# Editing a nanobody against a Halomonas SMP-30/Gluconolactonase/LRE-like protein

The target was the SMP-30/Gluconolactonase/LRE-like region domain-containing protein from Halomonas.

Target sequence: MKRLADIGISNGLAFSPDRRWLYHTDSLSRQILRYAFDVGSGTLGKGESWVDLERLGLPGVPDGAAVDSEGCYWSALYGGGRIVRFSSGGELLAEHPVPCPHPTMVAFGGPDLRTLFITTATQHLDAAGKARWPMAGSLLEMKVGVAGLAEPAFGRV

Starting nanobody: QVQLQESGGGLVQAGGSLRLSCAASGTLSRINSMGWYRQAPGKEREFVATITSSGMTAYADSVKGRFTISRDNAKNTVYLQMNSLKPEDTAVYYCAVMDYRSRRSPDVEQYWGQGTQVTVSS

Structure prediction before any mutation:
Amino acid sequence: MKRLADIGISNGLAFSPDRRWLYHTDSLSRQILRYAFDVGSGTLGKGESWVDLERLGLPGVPDGAAVDSEGCYWSALYGGGRIVRFSSGGELLAEHPVPCPHPTMVAFGGPDLRTLFITTATQHLDAAGKARWPMAGSLLEMKVGVAGLAEPAFGRV
Amino acid sequence: QVQLQESGGGLVQAGGSLRLSCAASGTLSRINSMGWYRQAPGKEREFVATITSSGMTAYADSVKGRFTISRDNAKNTVYLQMNSLKPEDTAVYYCAVMDYRSRRSPDVEQYWGQGTQVTVSS
């Protein structure tokens, strides 16, 4: 039986809106895994390969992620120069270019949770790479038509 | 190949406004980004603003709140509205396009314009 703590600190960790599913990014295998989550016990079912970037022919490795209010999974493809959106069934819905190779994380914010923020890194860029990608390290924003999920308050709220 | 044609530079007094345009001609894929970079004399080229074909934007901290990037996808044209201009905004402004040729590869083709001068006097 696998517990949430057994995953440790990992990229792309996000719950579905109804918390029945936990998503987890395995950057080394280039897969996104999915676990059935039992809210009452805090236990996870068997992990399953939900999305496989190699099989889909997508570049890079899946890094940071967030789930939106429709249950779609947004993934930053580190080394792949893009953000991708998957349906709850694992179907690729959208592909959004990032003008540098290393998007690292996505998060929803803004007053209506309809702004997607994307972080980017300069790690693994030498002087020529930084000259080629001068915006690397900047924060990107995108208005989106779907809201993210509100962060739960600490405690009993 | 993609060719870039910048316009809208010039001389303006501090506090004034300018609007830069850059039109891309040739074959440009649907997945791309267009942006503005600038270089003042004796300084390295620095990022100003970018906008992707999806509408994703970023701004340098030095211009946030004063500059607005936008694009017309039908015309493959990017605009930079520059308000509240300061003497330190004086530079050659370069248009850049990053064209994603294949979703299966992280490689992009980069195209750069020849630049347009913006001079802000006090």

Every structure and every effect on binding here was computed, not measured.

## S54→E + R104→S

Binder S54 in CDR2 touched and hydrogen-bonded to target H96, while R104 in CDR3 rested against target G57. The predicted change in binding was a decrease, so the starting design remained the current lead. The mutant had no reliable pose, and neither edit could be singled out.

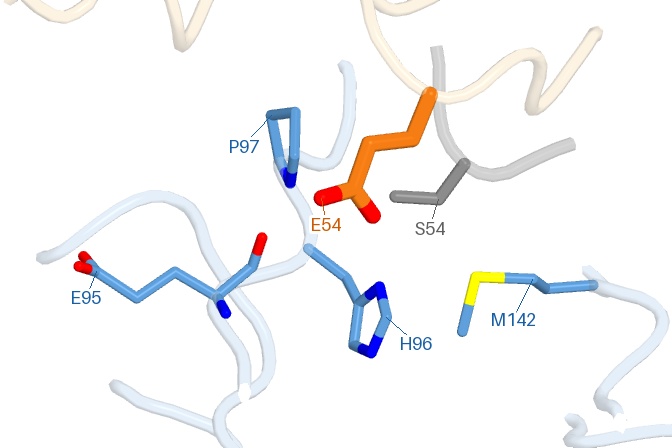
S54→E near target E95, H96, P97 and M142, with the old side chain gray, the new one orange and target residues blue. These views use one predicted model apiece and draw its polar contacts as dashes; the text follows the consensus of the predictions, so the two can differ.

## M56→Y + T57→A

In CDR2, M56 lay against target V98, I118, L140 and M142, and T57 shared a backbone hydrogen bond with target E141. Relative to the current lead, the modelled edits seemed to strongly disfavor complex formation. No dependable pose emerged. Tyrosine's hydroxyl may have suited that greasy patch poorly, though either edit could have been responsible.

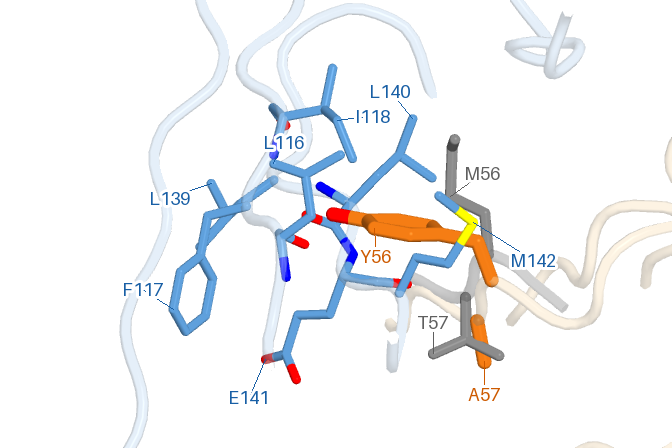
M56→Y + T57→A laid onto the earlier pose, near target I118, L140, E141 and M142.

## I31→E

I31 in CDR1 leaned on target P97. The binder carrying glutamate was predicted to underperform the current lead. Its placement was uncertain, but an acid was probably a poor partner for proline's nonpolar ring.

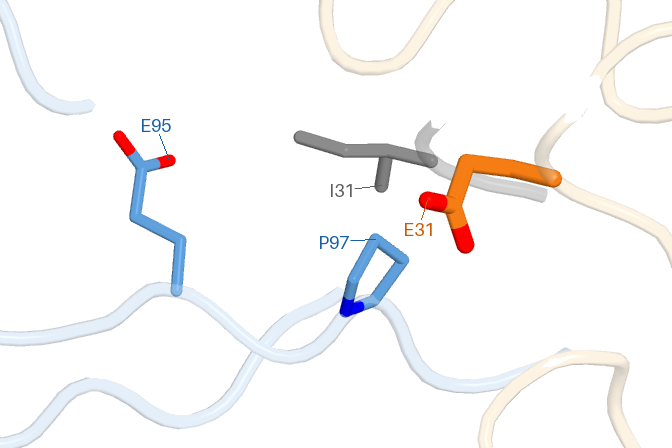
I31→E beside target E95 and P97.

## R104→S + Q110→E

In CDR3, R104 touched target G57, while Q110 lay against target R132 and hydrogen-bonded to its backbone. Grafting both edits onto the current lead improved its predicted grip, and they were carried forward.

S104 made a backbone-to-backbone hydrogen bond with target G57, and E110 formed a salt bridge with target R132 while still resting against it. The charge pair was a plausible source of the gain, though this mutant did not separate the edits.

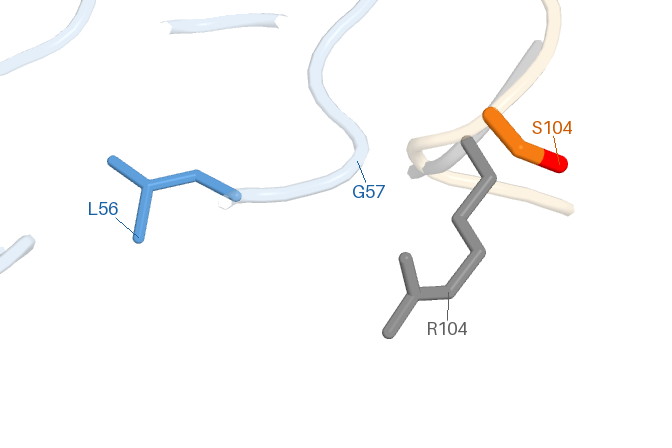
R104→S beside target L56 and G57.

## Y100→F + S104→N

In CDR3, Y100 touched target P97 and hydrogen-bonded to the backbone of target V98, while S104 bonded to target G57. Binding dropped, per the model. F100 lay against target G81 and W133 instead, and N104 only grazed target G57. Losing either hydrogen bond could have hurt in this pose.

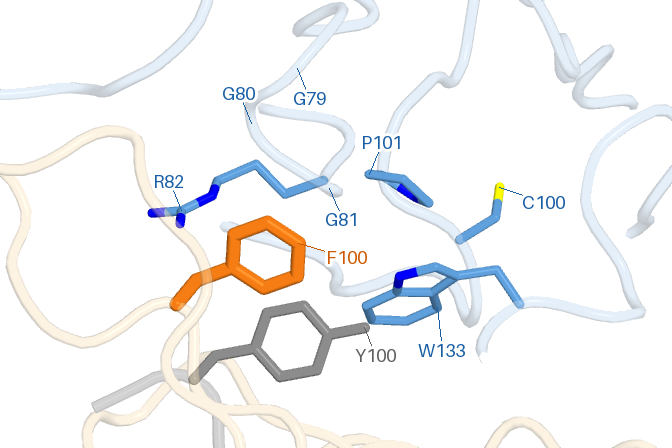
Y100→F among target G80, G81, R82, P101 and W133.

## S53→R

S53 in CDR2 made only glancing contact with target P97. The computed change in binding was a large decrease. The mutant could not be placed reliably, and serine's slight contact did not explain the loss.

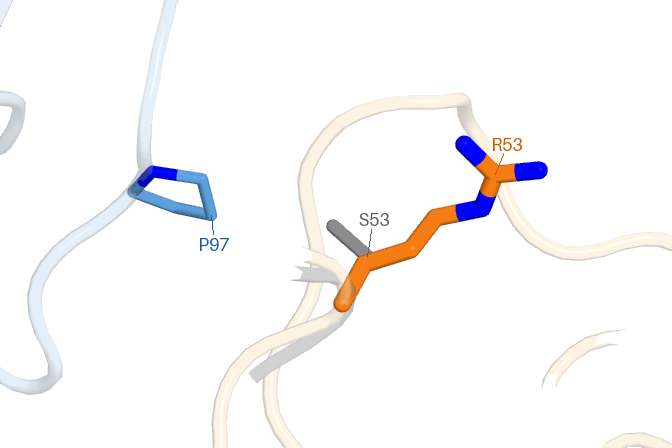
S53→R beside target P97.

## M56→F

Binder M56 sat against target V98, P99, I118, L140 and M142. Relative to the current lead, phenylalanine was predicted to strongly disfavor complex formation. No trustworthy pose resulted. With the binder seated as it was, a rigid ring may have fitted less easily than flexible methionine.

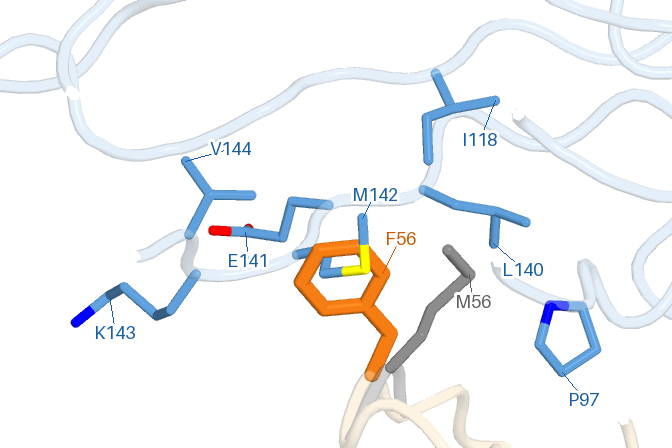
M56→F laid onto the earlier pose, near target I118, L140 and M142.

## M98→F

M98 in CDR3 only brushed target R132. The binder carrying phenylalanine far outperformed the current lead in predicted binding and replaced it.

F98 packed against target R132 and W133, probably because a flat ring suits the broad faces of arginine and tryptophan. The pose shifted, bringing binder I31, Y37 and T52 against target R82, R132 and V98, respectively. Binder T50 left target P99, and binder S54 left target H96.

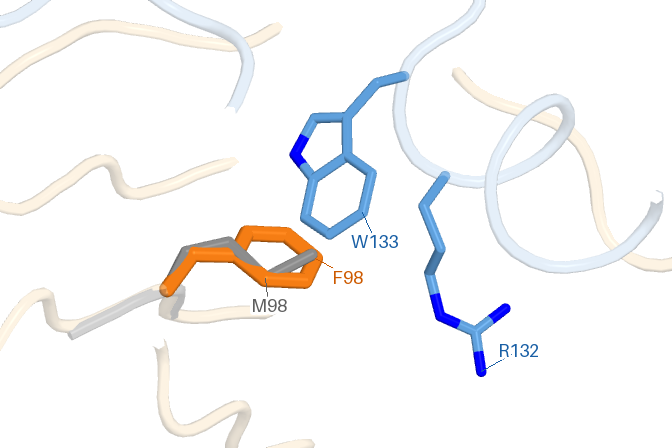
M98→F beside target R132 and W133, with the old binder laid onto the new pose.

## F98→I + R103→M

In CDR3, F98 covered target R132 and W133, while R103 skimmed target G57 and P59. Grafting these edits onto the current lead greatly loosened its modelled grip.

In a shifted pose, I98 kept only target W133, M103 grazed target P59 and R82, and binder Y37 lost target R132. Branched isoleucine probably could not replace the ring, although R103→M may have contributed.

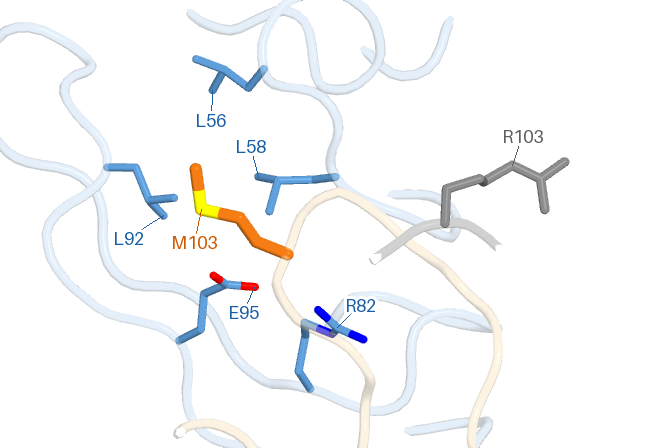
R103→M near target L58, R82 and E95, with the old binder laid onto the new pose.

## S53→R with F98 in place

Binder S53 still lay at the fringe of target P97. With arginine there, predicted binding fell sharply. Again no reliable pose emerged, suggesting that arginine's bulk or charge was unwelcome in both backgrounds.

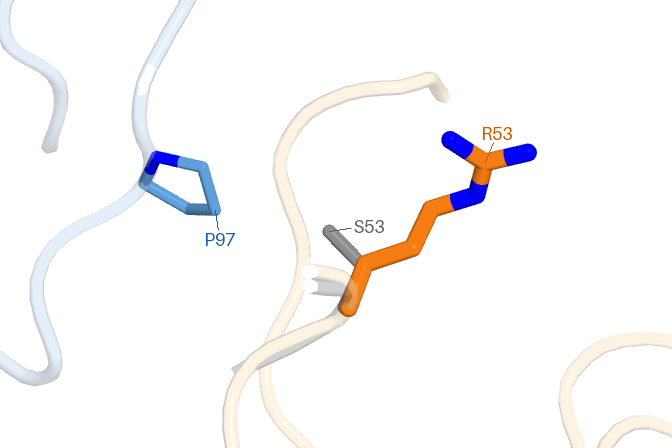
S53→R laid onto the earlier pose, beside target P97.

## E110→Q

Binder E110 formed a salt bridge with target R132, and this edit restored the original glutamine. The predicted change in binding was a large decrease. The mutant had no dependable pose. Because glutamine is nearly the same size but neutral, the negative charge was probably what mattered.

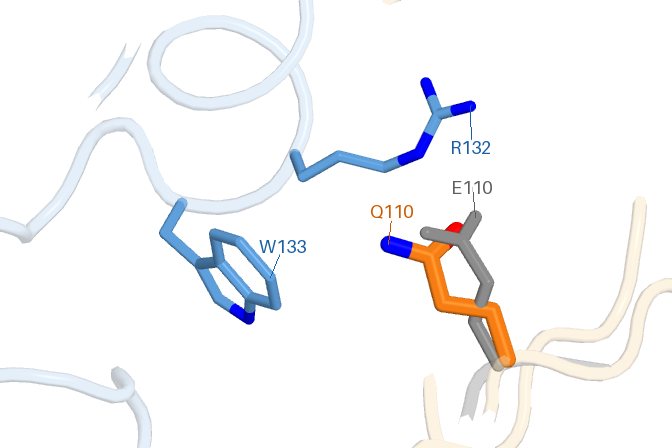
E110→Q laid onto the earlier pose, near target R132 and W133.

## I31→Q

Binder I31 rested against target R82, E95 and P97. Relative to the current lead, glutamine seemed to strongly disfavor the modelled complex. Q31 kept only target P97, and as the pose moved, binder S54 regained target H96 while binder Y37 lost target R132. This arrangement apparently preferred a nonpolar residue at position 31.

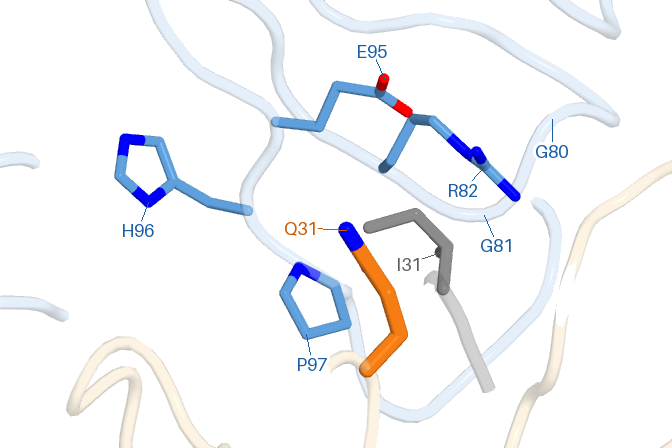
I31→Q near target R82, E95, H96 and P97.

## I31→L + Y100→R

Binder I31 touched target R82, E95 and P97. Binder Y100 lay on target G80, G81 and P101, with its backbone hydrogen-bonded to target R82. The double mutant roughly matched the current lead in predicted binding and was not kept.

L31 retained target E95 and P97, while R100 touched target G81 near the like charge of target R82. The pose shifted, and new hydrogen bonds from binder T52 and S54 to target P97 and H96 may have offset the losses, including binder Y37's hold on target R132.

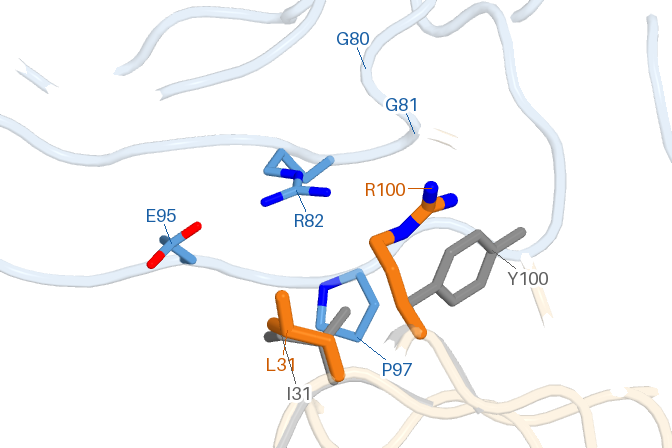
I31→L + Y100→R near target G81, R82, E95 and P97, with the old binder laid onto the new pose.

## S53→D + D107→H

Binder S53 grazed target P97, while D107 in CDR3 touched target P59 and hydrogen-bonded to the backbone of target G60. Adding both edits greatly loosened the current lead's predicted grip.

D53 gained a salt bridge with target R82, but H107 found no lasting partner, and binder T52 and A58 lost target P99 and M135. Those losses may have outweighed the new charge pair.

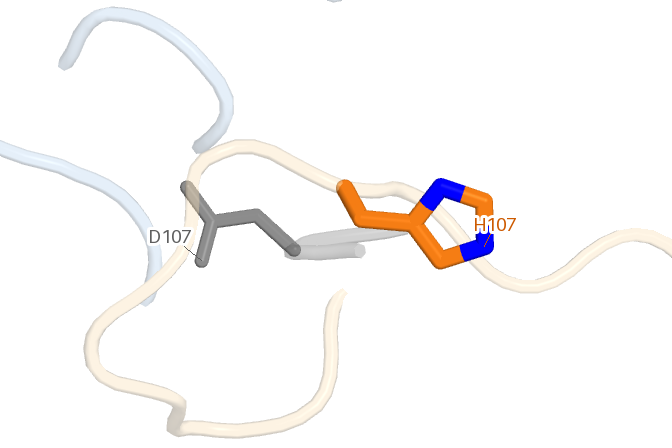
D107→H with the old binder laid onto the new pose and no target residue close enough to draw.

## Y100→G + D107→S

Binder Y100 contacted target G80, G81, R82 and P101, and binder D107 held target P59 and G60. Binding dropped steeply, per the model. Both smaller residues made only faint contact, and the shifted pose took binder Y37 and F98 off target R132. New CDR3 backbone hydrogen bonds to target G60 and G79 apparently could not compensate.

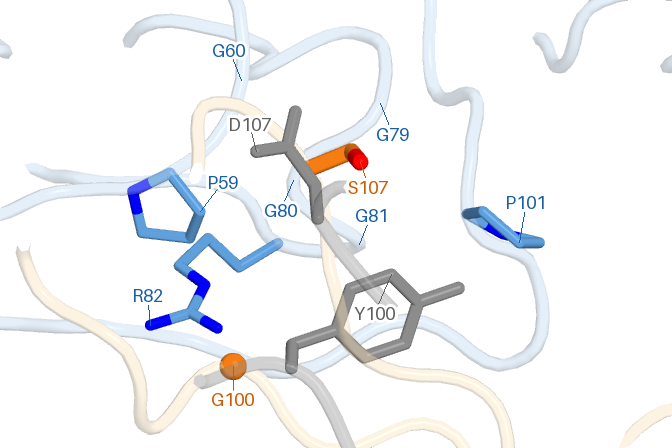
Y100→G + D107→S near target P59, G60, G79, R82 and P101.

## N32→G + M56→F

N32 in CDR1 had no consistent target contact, while binder M56 now touched only target P99 and M142. The predicted change in binding was an increase, and this mutant became the current lead.

F56 spread across target V98, P99, I118, L140, E141 and M142, while G32 brushed target R82, P97 and V98. Binder I31 lost its packing, and binder R30 reached target G57, L58 and P59. Since M56→F alone had fared badly earlier, the ring may have needed the pose that came with F98, glycine's flexibility, or both.

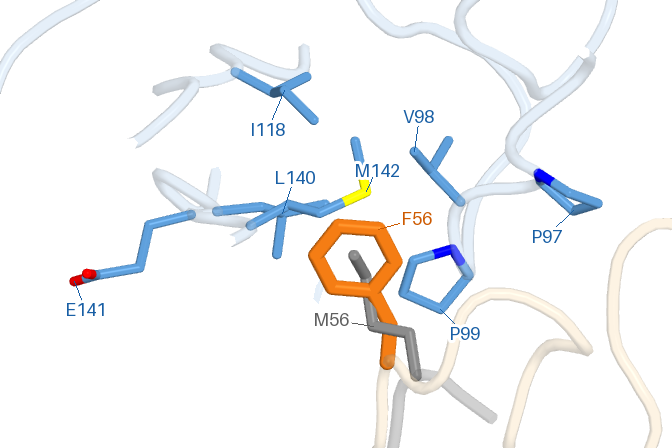
M56→F among target V98, P99, I118, L140, E141 and M142.

## Y100→E

Binder Y100 lay across target P59, G79, G80, G81 and P101. Relative to the current lead, glutamate was predicted to strongly disfavor complex formation. Its pose was unresolved, but a smaller, acidic side chain probably covered these glycine and proline loops poorly.

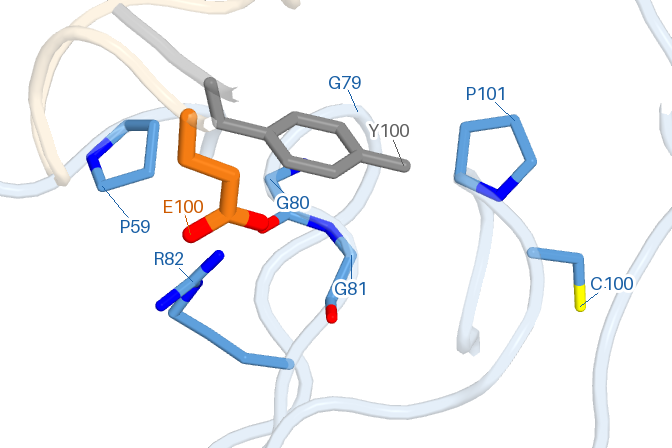
Y100→E laid onto the earlier pose, near target P59, G79, G80, G81 and P101.

## F98→L + S105→F

In CDR3, F98 pressed against target R132 and W133, while S105 had no stable partner. The binder carrying both edits fell far short of the current lead in predicted binding.

F105 reached target V61, Y78, G79 and H102, but L98 kept only target W133, and binder F47 lost target M135. As with isoleucine, losing the ring at 98 was a likely cost, though neither replacement was tested alone.

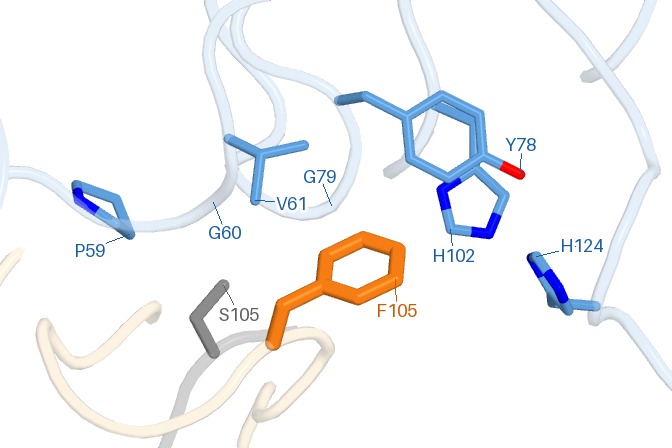
S105→F near target V61, Y78, G79 and H102.

## The final design and what this target wants

The best design carried N32→G + M56→F + M98→F + R104→S + Q110→E. It had a confidently modelled interface and was predicted to bind far better than the start.

Final nanobody: QVQLQESGGGLVQAGGSLRLSCAASGTLSRIGSMGWYRQAPGKEREFVATITSSGFTAYADSVKGRFTISRDNAKNTVYLQMNSLKPEDTAVYYCAVFDYRSRSSPDVEEYWGQGTQVTVSS

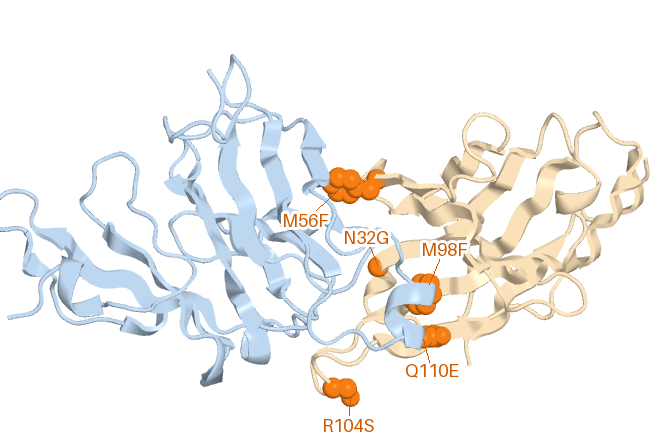
The final complex, with the target pale blue, the binder pale orange and side chains changed from the start as orange spheres.

The predictions most clearly favored an aromatic ring at binder position 98, against target R132 and W133, and an acid at binder position 110, paired with that arginine. Framework Y37 and W112 also met target R132, and F47 covered target P134 and M135.

The target's hydrophobic patch around I118, L140 and M142 suited a nonpolar residue at binder position 56, with phenylalanine favored only alongside G32 and F98. Its glycine-rich loop suited tyrosine at binder position 100, although arginine was tolerated together with L31.

The predictions argued against polar residues at binder position 31 (tested only before CDR1's contacts changed), arginine at 53, glutamate at 100 and a neutral residue at 110. Less directly, paired edits warned against isoleucine or leucine at 98 and against replacing D107.